Substitutions in a minibinder against a DUF1905 domain-containing protein

The target was a DUF1905 domain-containing protein from Actinomycetes. Its site comprised a largely nonpolar patch of strands, bordered by charged loops and helices. All structures and effects on binding were computed, and none was tested experimentally.

Target sequence: MVTFTTALLQLGNNVGIEVPEDVVLSFGAGKRVPVIVTIAGYSYASTTAVMGGRFLLPLAKEHREAIGVSGGETHEVTLTHDTSSRETPVPDDLAEALDRSHVREAFDVLAPSKRKEHVRQVESAKAEETRQRRITKIIDSLT

Starting binder, 65 residues: SNLVRLAGGITLEELFLRLLDAKDDELRELRRAGSSPREVRRVERSFERMFDAMDAFLRRMRRAQ

Modelled complex:
């Protein structure tokens, strides 16, 4: 994870975080880096974007209100590389089951290796009945 | 300091930031609604193409100055 200090960028009614280029590239994931952003003890997920050689993260109104920060203020920002969603595509039927049982967030915060193993078990099933049984087992494990 | 203004006076940078907010909101809502990871990624890629086009346009306008 990487920490830097910056003034929050105010543009009209929108606020952003400009991320130094060397910080973005330090993750070794190119210019679009999925990150967990931590600022003033509050964390949210986003992805860096490039505009005209500048790297930006949005700081949405809901986050600003939760923290109590405003554009123009200087804050320490910590970025952690978020590899959780990129590495493990979830099959549609497993995703639907996770959502119906209200455990999708519990699944998403599992270690990447654990998510890979769950997906592998579902995708390796040859029969639909076996596949559904494995999905149910995954759901039951997410308490 | 402002580079490109659109109709109505909004800067391209302001619009870009507004669309980044919209992208994060849309992806979060899709995930909450139980959309498949494939659908979430498809929508994300659509935003990425738009951001690439905006970046390319901005770079062309800067070179013209």
């Amino acid at each position: 994870m990487v920490t830097f200090t910056t003034a929050l960028l105010q543009l009209g009614n929108n606020v952003g975080i400009e991320v130094p280029e060397d910080v973005v590239l330090s993750f070794g994931a190119g210019k679009r880096v999925p990150v967990i952003v931590t600022i003033a003890g509050y964390s949210y997920a986003s992805t860096t974007a490039v505009m005209g050689g500048r790297f930006l993260l949005p700081l949405a109104k809901e986050h600003r209100e939760a923290i109590g920060v405003s554009g123009g203020e200087t804050h320490e920002v910590t970025l952690t590389h978020d590899t959780s969603s990129r590495e493990t595509p979830v099959p549609d039927d497993l995703a639907e089951a996770l959502d119906r049982s209200h455990v999708r967030e519990a699944f998403d915060v599992l270690a990447p290796s654990k998510r890979k193993e769950h997906v592998r078990q579902v995708e390796s099933a040859k029969a639909e009945e076996t596949r559904q049984r494995r999905i149910t087992k995954i759901i039951d494990s997410l308490t | 300091s402002n580079l490109v203004r659109l109709a109505g006076g909004i800067t391209l940078e302001e619009l870009f930031l507004r669309l980044l907010d919209a992208k994060d909101d849309e992806l979060r809502e899709l995930r909450r609604a139980g959309s498949s990871p494939r659908e979430v990624r498809r929508v994300e890629r659509s935003f990425e193409r738009m951001f690439d086009a905006m970046d390319a346009f901005l770079r062309r306008m800067r070179r013209a100055q």

In the starting design, which formed the first baseline, helix 1 laid F16, L17 and L20 across target strand residues including L11, A49, M51, L56 and P58. Helix 2 ran past target R32 and G52. Substitutions below always refer to the binder.

Round 1 combined L20I, S36H and E48W, and the variant underperformed severely in silico. It could not be placed reliably on the target. L20 had rested against target A49, L56 and P58, and E48 against target R32, while loop residue S36 had no consistent partner. Branching near the backbone at 20 or bulk at 48 may have fitted poorly, but neither was tested alone.

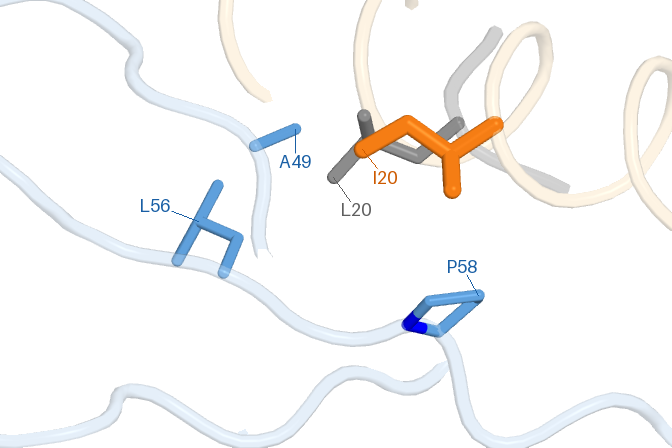
L20I beside target A49, L56 and P58, with the old side chain gray, the new one orange and target residues blue. The close-ups each come from a single predicted structure, whose polar contacts are dashed; a bond that most other predictions lack is treated as absent in the text.

Round 2 introduced R38Y and E48D, and predicted affinity increased. On helix 2, position 38 exchanged a salt bridge to target D92 for contact with target A95 and R104. D48 kept the backbone hydrogen bond and packing with target R32 and added a salt bridge, suggesting that the shorter acid met the arginine better. Both substitutions entered the baseline.

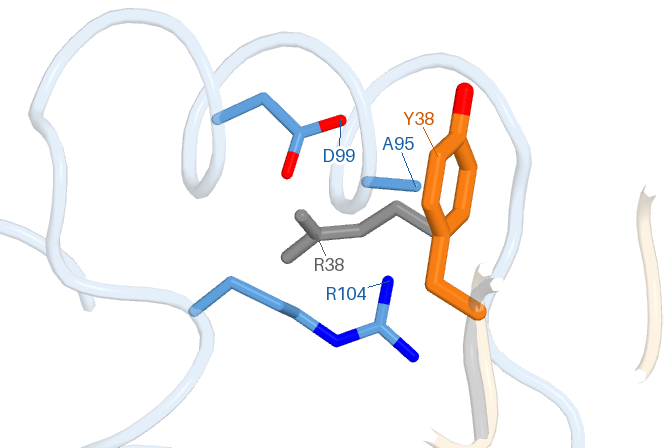
R38Y with target A95, D99 and R104, the old binder superposed on the new pose.

In round 3, E13R with D52T was strongly disfavored by the calculation. No dependable binding mode emerged. E13 on helix 1 had formed a salt bridge with target R54, and D52 on helix 2 with target R32. The variant removed both acids and put a positive charge near R54, either of which could have contributed. The baseline stood.

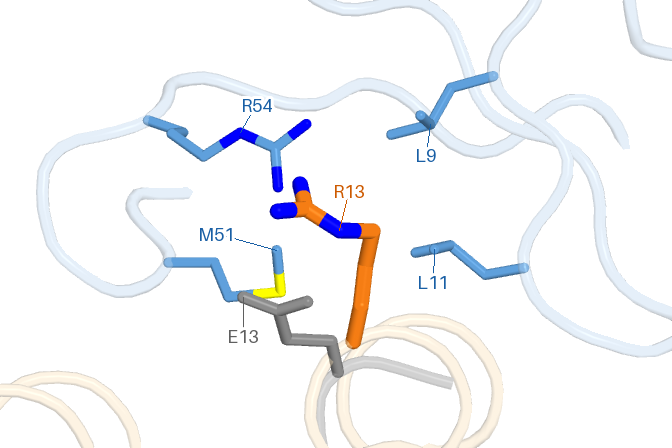
E13R with target L11, M51 and R54, the variant superposed on the earlier pose.

Round 4 tested R18Q and L20Q, with a large negative predicted effect. Position 18 only grazed target N14 before and after. Q20 hydrogen-bonded to the backbone of target L56 but lost contact with target A49, and binder D21 lost its hydrogen bond to N14. A polar amide in this nonpolar patch was the likelier cause, since shielding it from water is costly. Neither substitution was kept.

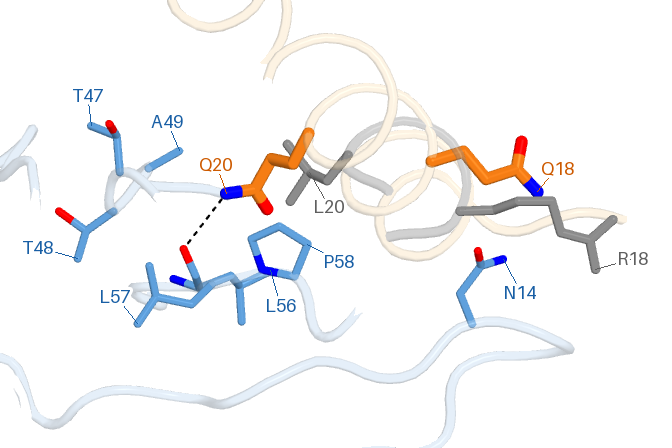
L20Q and R18Q with target N14, A49, L56 and P58.

In round 5, E13M and F51I left predicted affinity essentially unchanged. M13 gave up the salt bridge to target R54 and lay against target M51 and L56. On helix 2, I51 made only marginal contact near target R32, as phenylalanine had. Gains and losses elsewhere may have cancelled, and the baseline was retained.

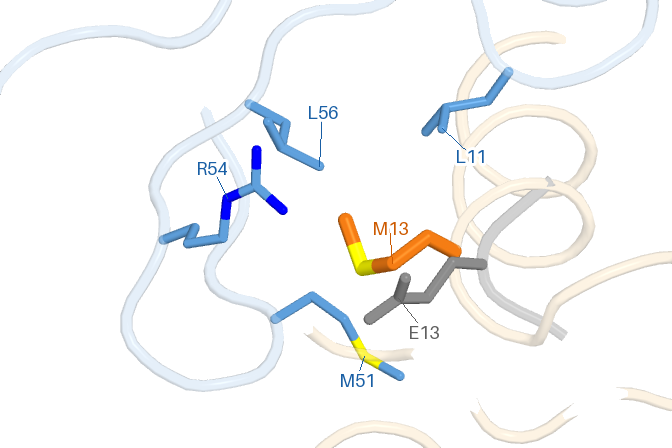
E13M with target L11, M51, R54 and L56.

Round 6 brought together L20M, F51E and L58Y, and this variant outperformed the baseline in silico. M20 kept contact with target A49 and P58 and also reached L56 and L57, as a flexible, unbranched chain might. E51 replaced a scarcely engaged ring with a salt bridge to target R32. Y58, late in helix 2, covered target M51 and G52 as leucine had. Their individual contributions were unresolved, and all three were carried forward.

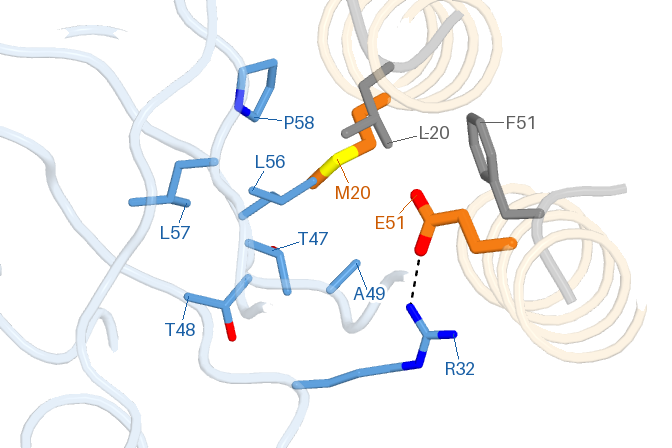
L20M and F51E with target R32, A49, L56, L57 and P58.

Round 7, with A7P and E26S, had a neutral predicted effect. Neither the loop position 7 nor the helix 1 position 26 engaged the target consistently, before or after, which probably explained the tolerance. The baseline did not change.

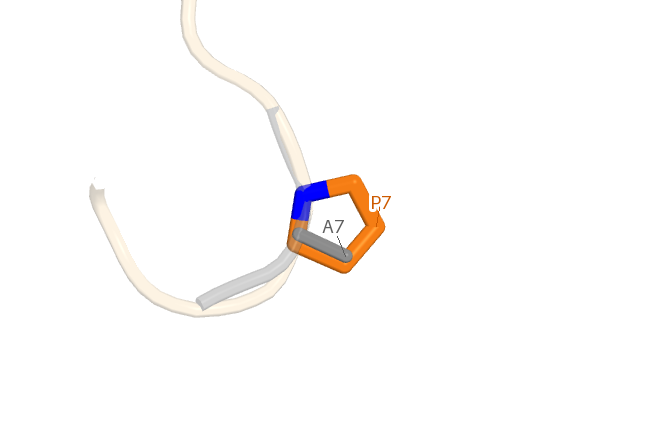
A7P, the old binder superposed on the new pose, with no target residue near enough to draw.

In round 8, K23L and P37D sharply decreased predicted affinity. L23 removed a positive charge from helix 1 near target R32 but found no partner. D37, early in helix 2, traded a faint contact with target P89 for a salt bridge to target K116. The binder moved, and its E14, F16 and L17 lost contact with target L11, L56 and N14, respectively. That rearrangement may have outweighed the apparently helpful charge changes, and the pair was discarded.

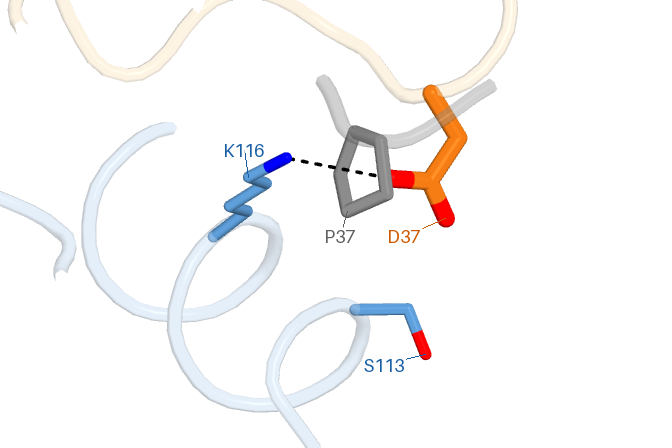
P37D with target S113 and K116, the old binder superposed on the new pose.

Round 9 combined E13Q, K23R and Y38R, and the variant performed on a par with the baseline in silico. Q13 merely brushed target L11 and M51, while R23 hydrogen-bonded to target S46 and the backbone of T47. Y38, which in this baseline lay against target V90, P91 and E123, gave way to an arginine with no stable contact. The tyrosine thus appeared dispensable, unless R23 compensated. None was adopted.

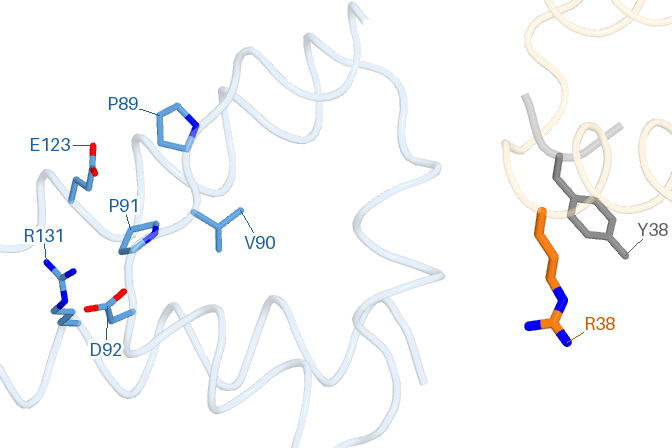
Y38R with target V90, P91, D92 and E123.

For round 10, the predicted effect of E13L, K23E and D55Y was strongly negative. The complex could not be modelled with confidence. E13 had touched target L11, K23 had sat near target R32, and D55 on helix 2 had contacted target V50 and hydrogen-bonded to the backbone of G52. Since position 13 had accepted methionine and glutamine, a bulky ring against that turn or the charge reversal at 23 seemed likelier causes. The baseline was kept.

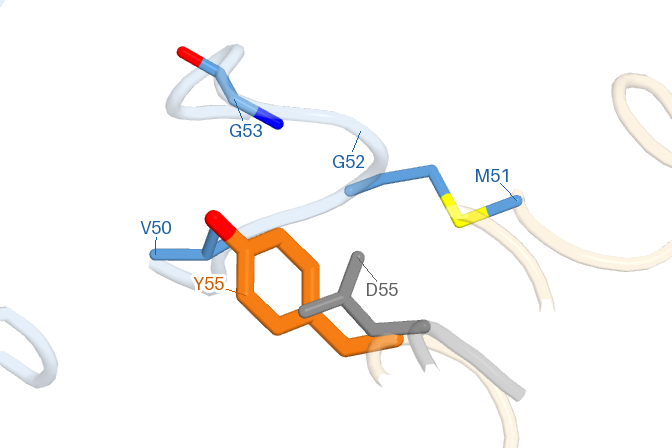
D55Y with target V50, M51, G52 and G53, the variant superposed on the earlier pose.

Round 11 paired E51V with Y58V, and predicted affinity fell steeply. V51 still touched target R32 but could not form the salt bridge, and V58 lost target G52 and hardly reached M51. Valine is also a poor helix former. Either change could have loosened helix 2, and both were dropped.

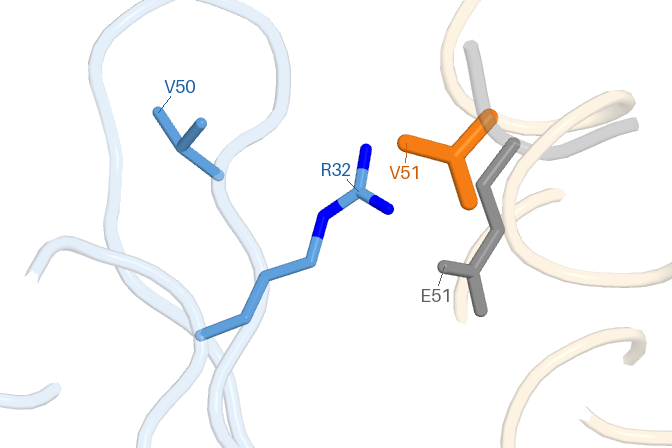
E51V with target R32 and V50, the old binder superposed on the new pose.

In round 12, D21N with E26S was neither favored nor disfavored by the calculation. N21 on helix 1 stayed against target A60 but lost the hydrogen bond to target N14. Binder E14 gained one to the same residue, perhaps compensating, and position 26 remained unengaged. The baseline stayed in place.

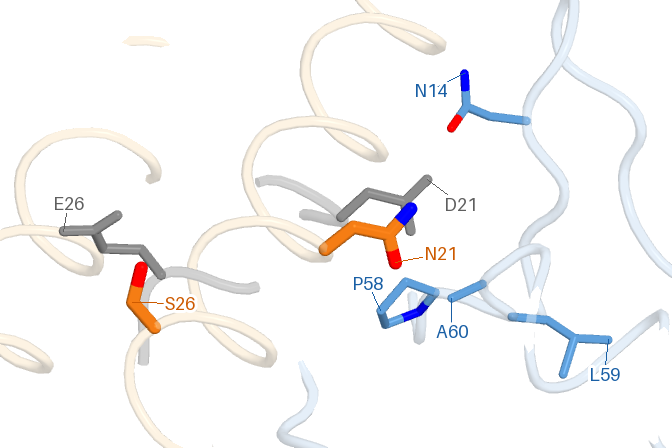
D21N and E26S, with target N14, P58, L59 and A60.

Round 13 joined D21N to K23R, with no appreciable change in predicted affinity. The hydrogen bond to target N14 again passed from binder position 21 to E14. R23 reached target S46 and T47 where lysine had sat near R32, but these bonds may only have replaced bonds to water. The pair was not retained.

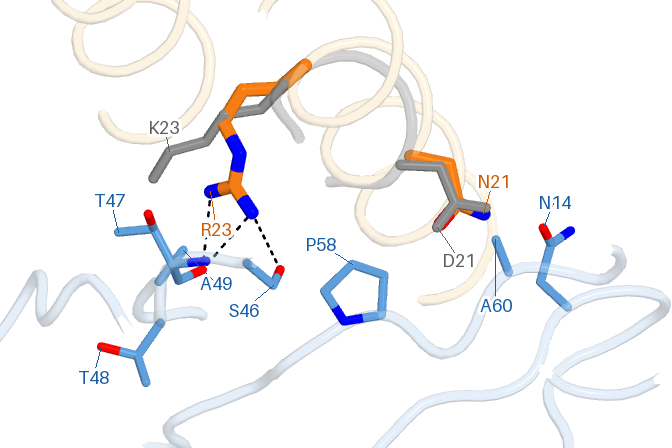
K23R and D21N with target N14, S46, T47 and A60.

Round 14 tested D21A and Y38R, and the predicted effect was again negligible. A21 lost the hydrogen bond to target N14 and only skimmed target P58 and A60, while R38 gave up the tyrosine's contacts. The binder repositioned, and its E14 bonded to N14. Neither original side chain appeared essential, although both remained in the baseline.

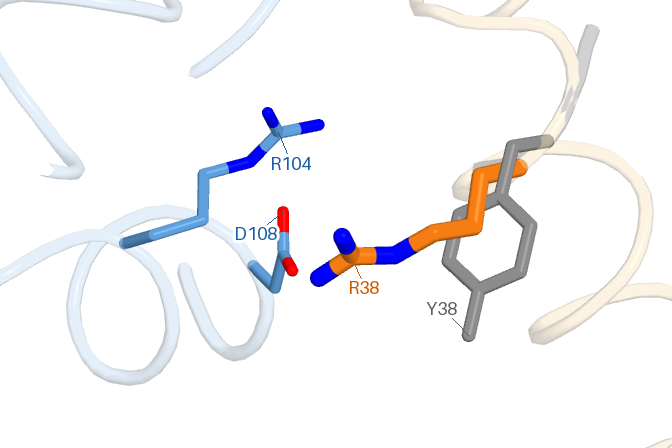
Y38R with target R104 and D108, the old binder superposed on the new pose.

In round 15, E13Q, D21N and K23R together matched the baseline in silico. Q13 loosened its contact with target L11, N21 lost the bond to target N14, and R23 engaged target S46 and T47. These polar positions on helix 1 seemed permissive, and the baseline was unaltered.

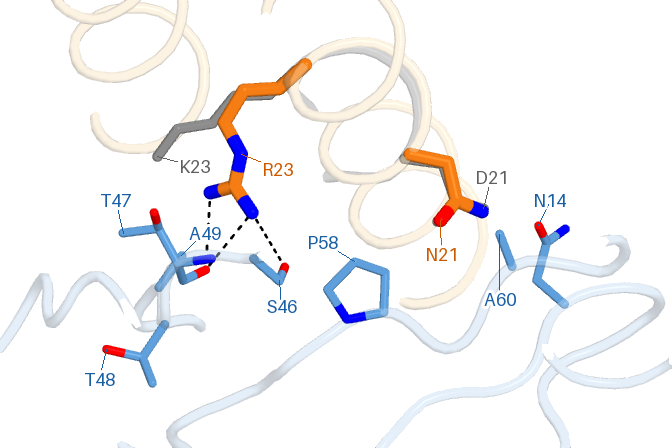
K23R and D21N with target N14, S46, T47 and A60.

Round 16 introduced R41K and R45Y, and predicted affinity held about level. On helix 2, position 41 left target P89 for glancing contacts with target E87 and D108. Position 45 exchanged a salt bridge to target E123 for packing and a hydrogen bond with target E105. One set of peripheral contacts apparently served as well as the other, and neither substitution was taken up.

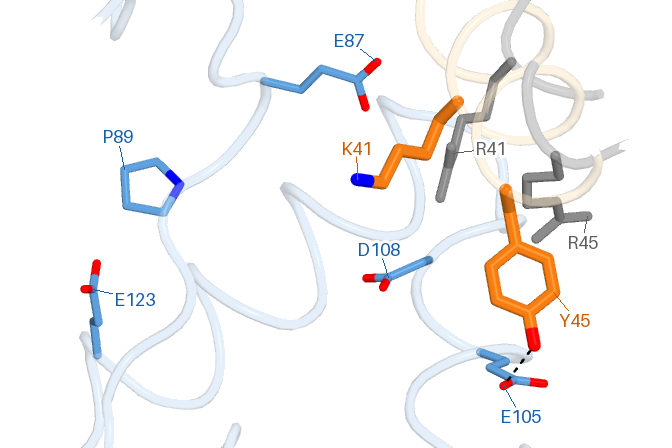
R41K and R45Y with target E87, P89, E105, D108 and E123.

The best design overall was that of round 6, carrying L20M, R38Y, E48D, F51E and L58Y. It outperformed the starting design in silico, and its interface was predicted with confidence.

Final binder: SNLVRLAGGITLEELFLRLMDAKDDELRELRRAGSSPYEVRRVERSFDRMEDAMDAFYRRMRRAQ

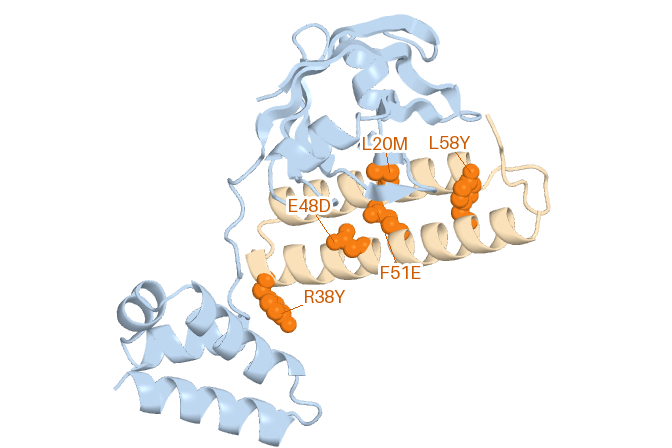
The final complex, with the target pale blue, the binder pale orange and side chains that differ from the start as orange spheres.

The predictions favored a nonpolar face on binder helix 1 covering the target's strands. F16 and L17 lay at its center, though neither was varied. Position 20 appeared best served by methionine, with leucine workable, against target A49 and L56 to P58. On helix 2, the predictions favored acids around target R32 (D48, E51 and D52), a small hydrogen-bonding residue such as D55 beside target G52, and tyrosine or leucine at 58 over target M51. Binder positions 7, 21, 26, 38, 41 and 45 tolerated the changes tried, and 23 accepted lysine or arginine.

The calculation disfavored variants with glutamine or isoleucine at 20, bulky aromatics at 48 or 55, valines at 51 and 58, arginine at 13 with threonine at 52, or loss of the positive charge at 23. Each came with other substitutions, so these remain cautions about combinations. Extra polar contacts at the rim brought no predicted gain.